# Exploring a nanobody's interface with 6-carboxy-5,6,7,8-tetrahydropterin synthase

The target is bacterial 6-carboxy-5,6,7,8-tetrahydropterin synthase: MFEIYINHKFEAAHFLPGHKGKCANLHGHTWRVELTIRSESLNDGMVTDFIEVKEALNEVLPDHTLLNDIIPNPTAENLSVYFYKLLKERVSGLVKVIVWESANLGAAFFEG

The starting nanobody, numbered sequentially like the target, is: QVQLQESGGGLVQPGGSLRLSCAASGFTLDLYPMSWVRQAPGEGREWVSYITGQVGKTYYADSVKGRFTIARDNVKNTLYLLMDSLKSDDTAVYYCARPRNPASKGYNLDGMAVWGQGTQVTVSS

In silico complex, binder last:
Amino acid sequence: MFEIYINHKFEAAHFLPGHKGKCANLHGHTWRVELTIRSESLNDGMVTDFIEVKEALNEVLPDHTLLNDIIPNPTAENLSVYFYKLLKERVSGLVKVIVWESANLGAAFFEG
Amino acid sequence: QVQLQESGGGLVQPGGSLRLSCAASGFTLDLYPMSWVRQAPGEGREWVSYITGQVGKTYYADSVKGRFTIARDNVKNTLYLLMDSLKSDDTAVYYCARPRNPASKGYNLDGMAVWGQGTQVTVSS
């Protein structure tokens, strides 16, 4: 069993509706989306072409956007579910998505 | 595989109504903005309406505003266009379309990656 990791950053703003603190105001992050892909076999020494996966990921990243236009409550957790559902159709062997809102703060979704 | 299939077109008299359907398969409809686009004989494609993903906000071209309604049934994974007060100028092949990037504006036709086969709407006396 092989496992590979691809990630990519994007810049986007969000706010969290109903919060009383700073998160209720429009603010931005450098987000990082990390994919975990598994395969039992290799093709030409690779699980898959990293360039193809990075292109698929880049095609769906909401760079320089307001995330509230895409999903109603854009927490890292909700974004991880959203990107997993979105990328599952594009990336064979996808098992997990992690969304980092900062270097130290992230949430992951995987099917258990 | 990702597919879109329109239905519900036909021949209708001026002032009449039709409901178009677009069945989506291979993806979850509310992950993307979804658009209706039409093409009259001998003309380019014209954006008609779109609905945003999970938020569900709707937008209309000026030529159809107040007469057409876009809607979505997430349980059936189906997009709709309710067309009222039809005019001869509405005669076209109607397509549903999905962009490649879910953050795209639905009026940006160059960003569309998946198209249905189209359904003919003819408004004639």
């Amino acid at each position: 069993m092989f496992e590979i990791y691809i990630n990519h950053k994007f810049e986007a703003a969000h706010f969290l509706p109903g919060h009383k603190g700073k998160c209720a105001n429009l603010h931005g992050h450098t987000w990082r989306v990390e994919l975990t892909i598994r395969s039992e076999s290799l093709n030409d020494g690779m699980v898959t072409d990293f360039i193809e996966v990075k292109e698929a990921l880049n095609e769906v990243l909401p760079d320089h956007t307001l995330l509230n236009d895409i999903i109603p409550n854009p927490t890292a957790e909700n974004l991880s579910v959203y990107f997993y559902k979105l990328l599952k159709e594009r990336v064979s062997g996808l098992v997990k998505v992690i969304v980092w809102e900062s270097a130290n703060l992230g949430a992951a979704f995987f099917e258990g | 595989q990702v597919q879109l299939q329109e239905s519900g077109g036909g021949l209708v008299q001026p002032g009449g109504s039709l409901r178009l359907s677009c069945a989506a398969s291979g993806f979850t409809l509310d992950l993307y903005p979804m658009s209706w686009v039409r093409q009259a004989p001998g003309e380019g494609r014209e954006w008609v309406s779109y609905i945003t993903g999970q938020v569900g906000k709707t937008y209309y071209a000026d030529s159809v505003k107040g007469r057409f309604t876009i809607a979505r049934d997430n349980v059936k994974n189906t997009l709709y266009l309710l067309m009222d007060s039809l005019k001869s100028d509405d005669t076209a092949v109607y397509y549903c379309a999905r962009p490649r990037n879910p953050a795209s504006k639905g009026y940006n036709l160059d960003g569309m990656a998946v198209w249905g086969q189209g359904t003919q709407v003819t408004v004639s006396s």

All structures and outcomes here are computed predictions about the interface, not measurements.

## Design 1

Does T52S + V55Y in the nanobody's CDR2 damage the interface?

Result: Yes, predicted binding suffers. V55 originally nestles against target D69, I70, I71 and P72, while T52 only grazes D69. The variant has no reliable bound pose. Tyrosine may be too bulky for valine's spot, though either substitution could be responsible. The starting sequence remains the working design.

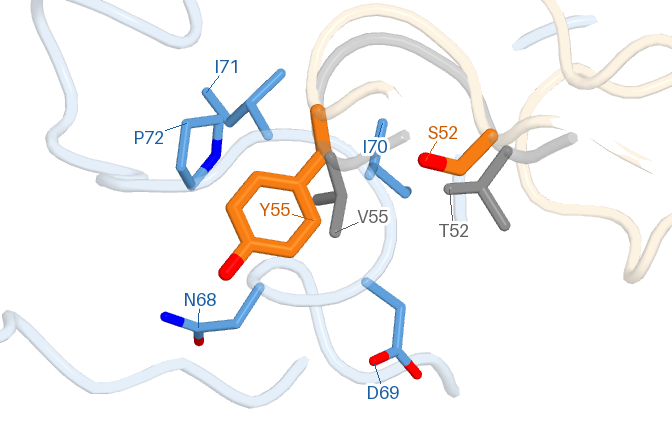
V55Y and T52S near target N68 through P72, with old side chains gray, new ones orange and target residues blue. Here and below, any dashes link polar atoms that lie close in one sampled model; the text goes by what most predictions agree on, which may be fewer bonds.

## Design 2

Is the G26R + V55K variant going to bind the target worse?

Result: Yes, it is predicted to bind worse. G26 in CDR1 only brushes target E89, and the variant cannot be placed with confidence. Charged lysine may be a poor replacement for valine beside the target's nonpolar I70, I71 and P72. Neither substitution is kept.

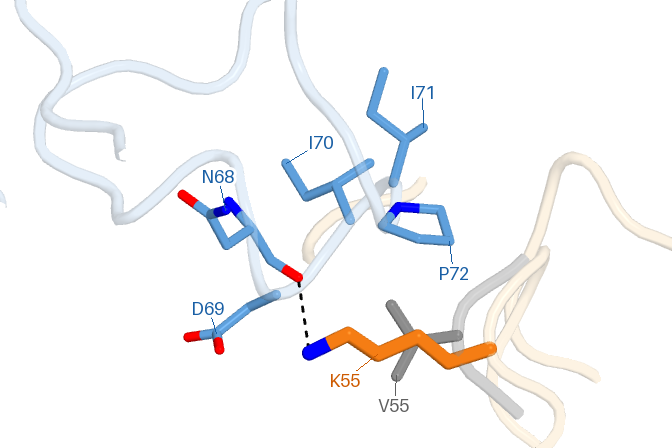
V55K beside target N68 through P72.

## Design 3

Would F27L + P102Q tighten or loosen the grip on the target?

Result: Loosen it, the prediction says. F27 in CDR1 hardly reaches target E89, whereas P102 in CDR3 rests on target V60 and L86. A longer, polar glutamine may suit that greasy patch badly, but there is no dependable pose to check. The pair is dropped.

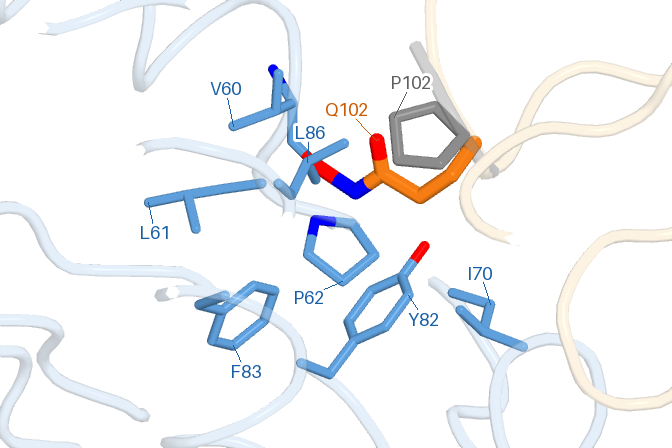
P102Q among target residues including V60, Y82 and L86.

## Design 4

Does T58A + P102A harm the interface?

Result: No, predicted binding holds about level. Position 58 in CDR2 makes no lasting contact either way. A102 keeps proline's contact with target L86 and trades V60 for a backbone hydrogen bond with E59. Elsewhere, binder Q54 meets target Y82, binder N101 bonds to the target's N58 backbone, and binder K105 forms a salt bridge with target D69. The new contacts bring no net gain, so the working design stays.

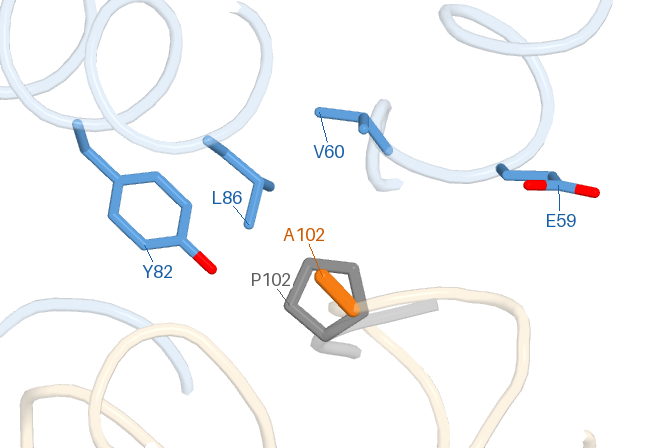
P102A with target E59, V60, Y82 and L86.

## Design 5

Will R100E + D110S, both in CDR3, make binding worse?

Result: No, binding is predicted to improve. E100 preserves the backbone hydrogen bond to target R90 and adds a salt bridge with it, while binder Q54 gains contact with target Y82. The new charge pairing plausibly outweighs having the target's acidic E59 nearby. Position 110 has no stable contact, but its contribution cannot be separated out. Both substitutions enter the working design.

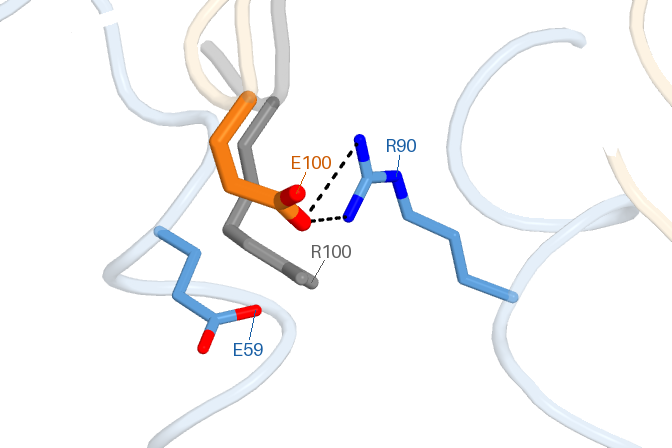
R100E with target E59 and R90.

## Design 6

Would E100D + N101R strengthen or weaken the hold?

Result: Weaken it greatly, by prediction. D100 keeps the backbone bond to target R90 but loses the salt bridge, perhaps because aspartate is shorter. N101 had hydrogen bonded to the target backbone at E59 and L61; arginine bonds to N58 instead and leaves V60. Binder Q54 also loses target Y82. Both substitutions are discarded.

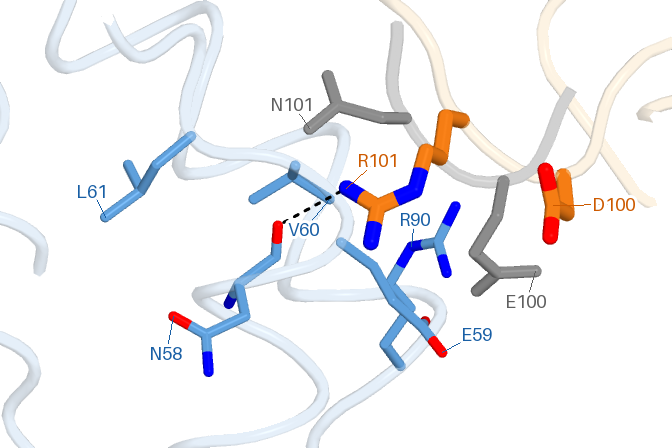
N101R and E100D with target N58 through L61 and R90.

## Design 7

Is D30E + G111K damaging to the interface?

Result: No, it is expected to benefit binding. Neither position 30 in CDR1 nor 111 in CDR3 touches the target consistently, before or after. Binder L31 and Q54 even lose a backbone hydrogen bond and packing, respectively, with target Y82. The contacts do not explain the gain, and both substitutions are carried forward.

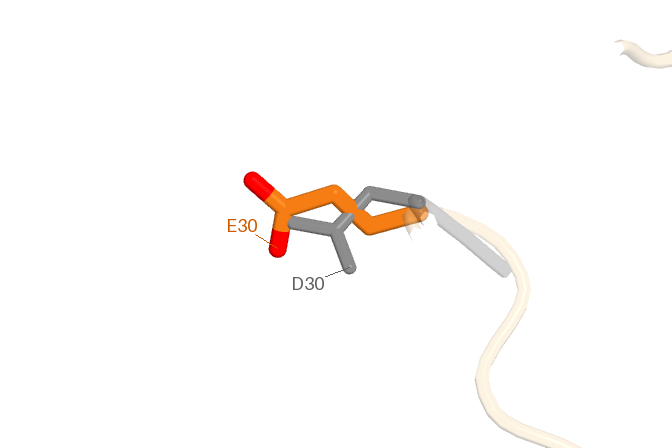
D30E, with no target residue near enough to draw.

## Design 8

Is the Y32F + V55H variant going to bind less well?

Result: Yes, far less well in the prediction, with no trustworthy pose. Y32 in CDR1 leans on target L86 and hydrogen bonds to R90, and phenylalanine lacks its hydroxyl. Histidine puts a larger, polar ring where valine fits against target D69 through P72. Either could hurt, and neither is kept.

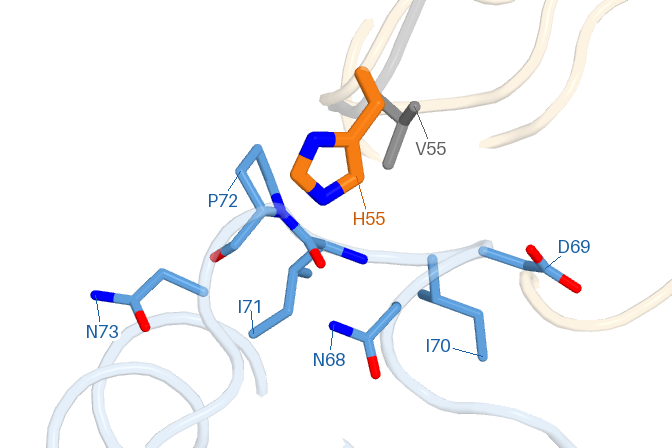
V55H, with the variant laid onto the earlier design's pose, beside target N68 through N73.

## Design 9

Would E100R + K111G tighten or loosen the grip?

Result: Loosen it, as modelled. Both positions return to their starting residues. R100 still lies against target E59 and keeps the backbone bond to R90, but the salt bridge disappears. That supports a role for glutamate, although position 111, still without steady contact, changes too. The working design keeps E100 and K111.

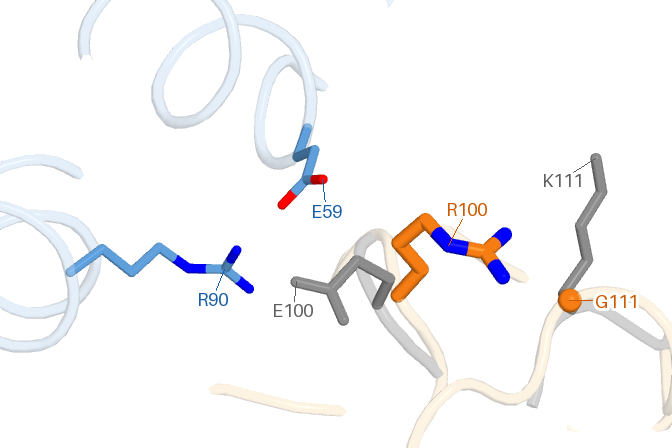
E100R and K111G, shown with target E59 and R90.

## Design 10

Does F27K + Y32F in CDR1 hurt the interface?

Result: Yes, predicted binding suffers badly. F32 stays on target L86 but loses the hydrogen bond to R90. K27 settles against target E89, while binder T28 loses its hydrogen bonds to that residue. Binder P102 gains target Y82, and binder E100 stops packing against target E59. The new packing seems a poor exchange for the hydrogen bonds, and the pair is set aside.

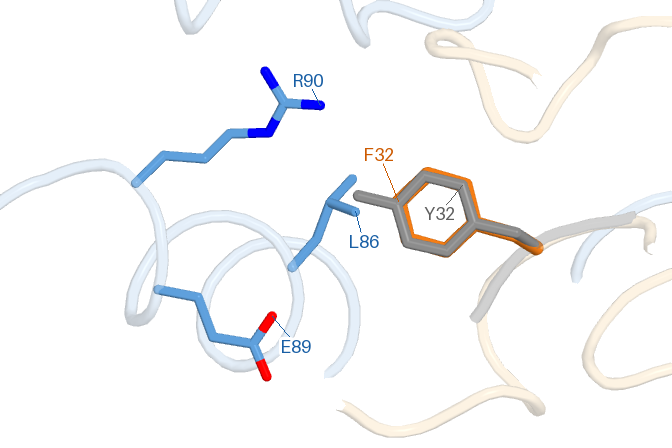
Y32F with target L86, E89 and R90.

## Design 11

Will the F27K + A103L variant bind worse?

Result: Yes, it is computed to be much worse. L103 in CDR3 adds target V60 to alanine's contacts with P62 and I70, and binder R98 is no longer close to the like-charged target R90. Yet K27 again meets target E89, and binder T28 again loses its bonds there. The repetition suggests that lysine disturbs CDR1, without clearing leucine. The working design is unchanged.

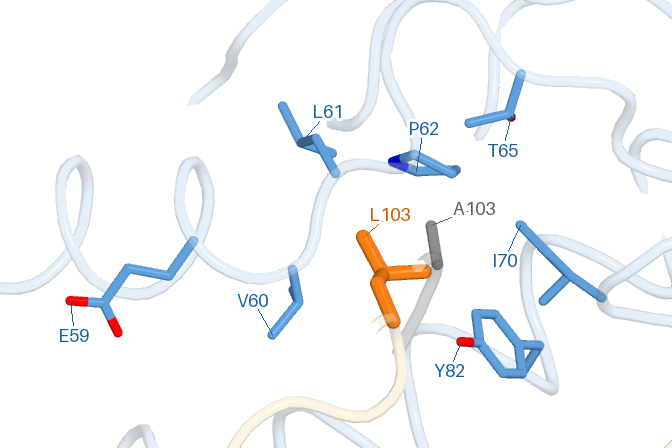
A103L among target residues including V60, P62 and I70.

## Design 12

Would Q54L + P102Y firm up or weaken the hold?

Result: Weaken it sharply, according to the prediction. Q54 in CDR2 only skims target I70, I71, P72 and Y82, while P102 sits against target V60 and L86. No convincing pose emerges. Tyrosine may crowd a site that accommodates proline or alanine, but this pair cannot establish that. It is not adopted.

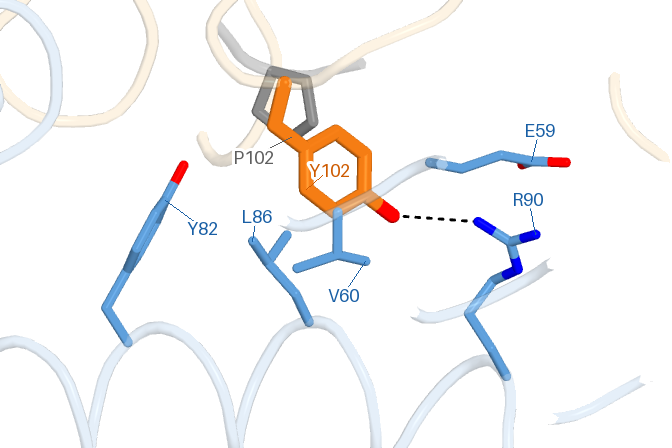
P102Y with target E59, V60, Y82, L86 and R90.

## Design 13

Does N101W + A103V in CDR3 damage the interface?

Result: Yes, modelled binding falls steeply, and the variant's placement is uncertain. Bulky tryptophan probably cannot reproduce asparagine's hydrogen bonds to the target backbone at E59 and L61. Branched valine may also crowd alanine's place against target P62 and I70. N101 and A103 stay.

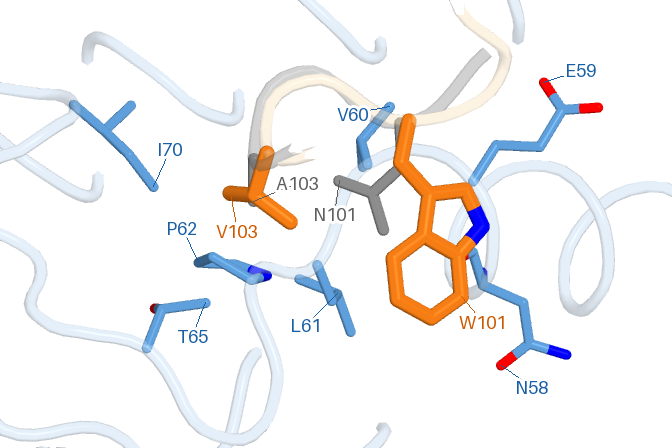
N101W and A103V near target N58 through P62, T65 and I70.

## Design 14

Is V55G + P102A going to bind worse?

Result: Yes, weaker binding is predicted. Side-chain packing gives way to backbone hydrogen bonds, from G55 to target I70 and from A102 to target V60. Binder L31, T52 and Q54 gain bonds to target Y82, D69 and I70, respectively. However, binder E100 loses its backbone bond to target R90, and binder N101 leaves target V60. The added bonds apparently cannot replace the nonpolar fit, so the pair is dropped.

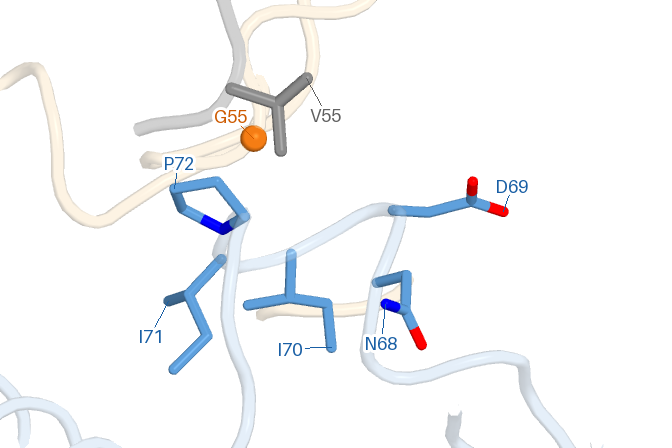
V55G beside target N68 through P72.

## Design 15

Would L31Y + R98D tighten or loosen the grip?

Result: Loosen it considerably, the prediction says. L31 in CDR1 lies against target Y82, K85 and L86, where tyrosine may be too large. R98 in CDR3 sits near target R90, so reversing its charge looks attractive on paper. Without a credible pose, the effects cannot be untangled, and neither substitution is retained.

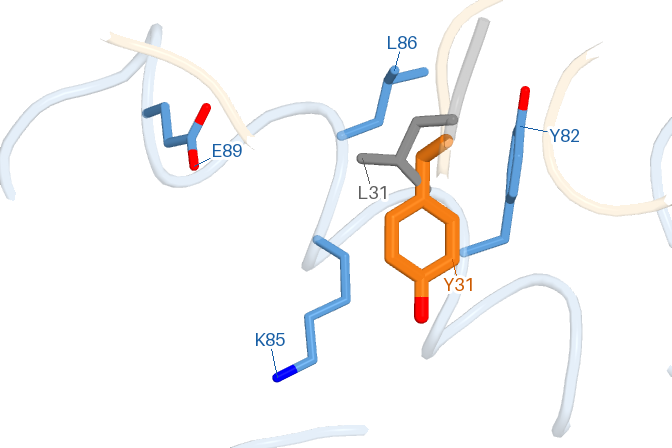
L31Y with target Y82, K85, L86 and E89.

## Design 16

Does F27H + L31F compromise the interface?

Result: Yes, binding is expected to suffer greatly. H27 grazes target E89 as phenylalanine did, and F31 touches the same target Y82, K85 and L86 as leucine. The contacts leave the loss unexplained, though a poorer fit or an altered CDR1 shape is possible. The working design stands.

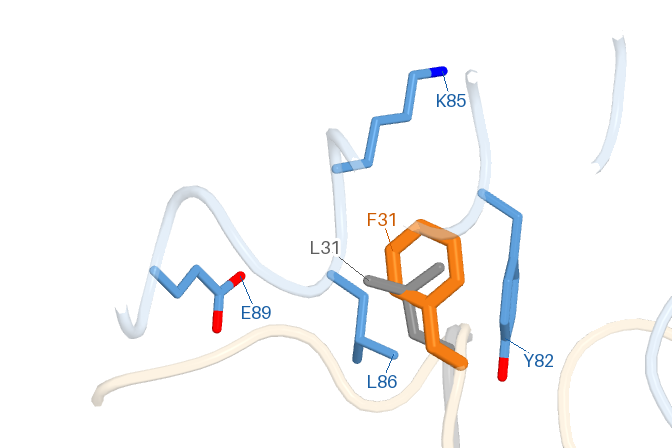
L31F with target Y82, K85, L86 and E89.

## Design 17

Will the T28V + R98Y variant bind less well?

Result: Yes, its predicted binding is far worse. T28 in CDR1 hydrogen bonds to target E89 through both backbone and side chain. Valine, similar in size but lacking the hydroxyl, has no lasting contact. Y98 removes the like-charge pairing with target R90 but makes no steady contact itself. The lost bonds are a plausible cause, and both substitutions are rejected.

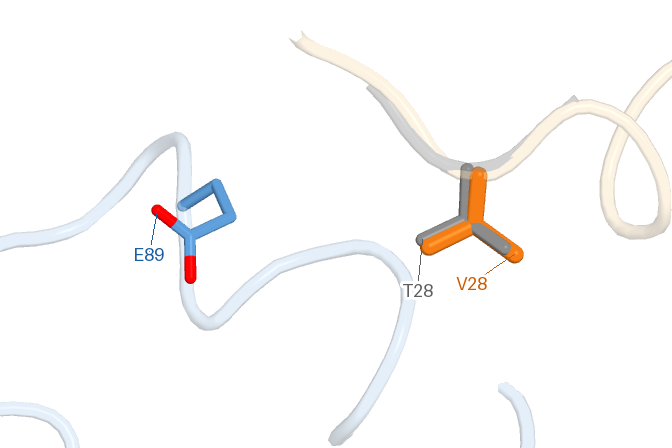
T28V beside target E89.

## Design 18

Would Q54L + T58I in CDR2 tighten or loosen the grip?

Result: Tighten it, by prediction. Where glutamine only skimmed the surface, L54 rests against target I71 and Y82, which suit a hydrophobic side chain. Position 58 still has no steady contact, though an indirect contribution remains possible. This also makes P102Y the likelier problem in design 12. Both substitutions join the working design.

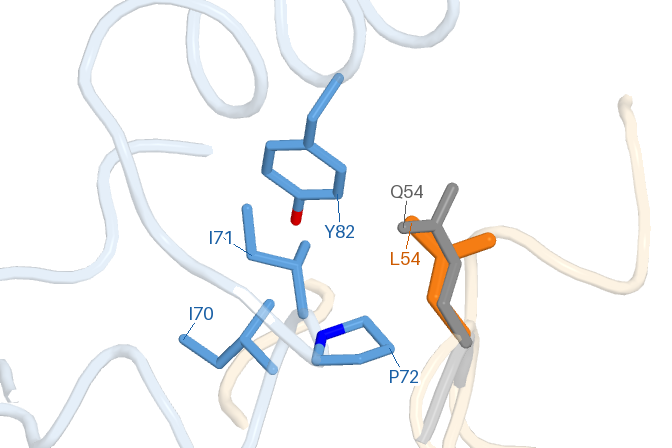
Q54L with target I70, I71, P72 and Y82.

## The resulting nanobody

The best overall is design 18, which carries D30E + Q54L + T58I + R100E + D110S + G111K. It is predicted to bind far better than the start, with moderate confidence in the modelled interface.

Its sequence is: QVQLQESGGGLVQPGGSLRLSCAASGFTLELYPMSWVRQAPGEGREWVSYITGLVGKIYYADSVKGRFTIARDNVKNTLYLLMDSLKSDDTAVYYCARPENPASKGYNLSKMAVWGQGTQVTVSS

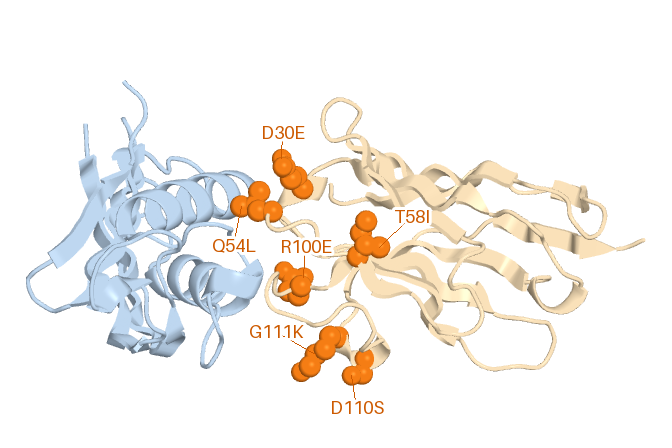
The whole final complex, with the target pale blue, the binder pale orange and side chains that differ from the start as orange spheres.

## What this target wants from a binder

The predictions favor modestly sized nonpolar side chains for packing: binder L31 on target K85 and L86, L54 on target I71 and Y82, V55 on target D69 through P72, P102 on target V60 and L86, and A103 on target P62 and I70.

Around these, they favor specific polar partners: binder T28's hydroxyl for target E89, binder Y32's hydroxyl and E100's negative charge for target R90, and binder N101's small amide for the target backbone at E59 and L61.

They disfavor designs with aromatic rings at binder position 31, larger residues at 55 or 101 through 103, glycine at 55, or no hydroxyl at 28 or 32. Designs replacing F27 or R98 also fare poorly, despite the faint contact of one and the awkward charge of the other. Because substitutions come in pairs throughout, each single-residue preference remains an inference.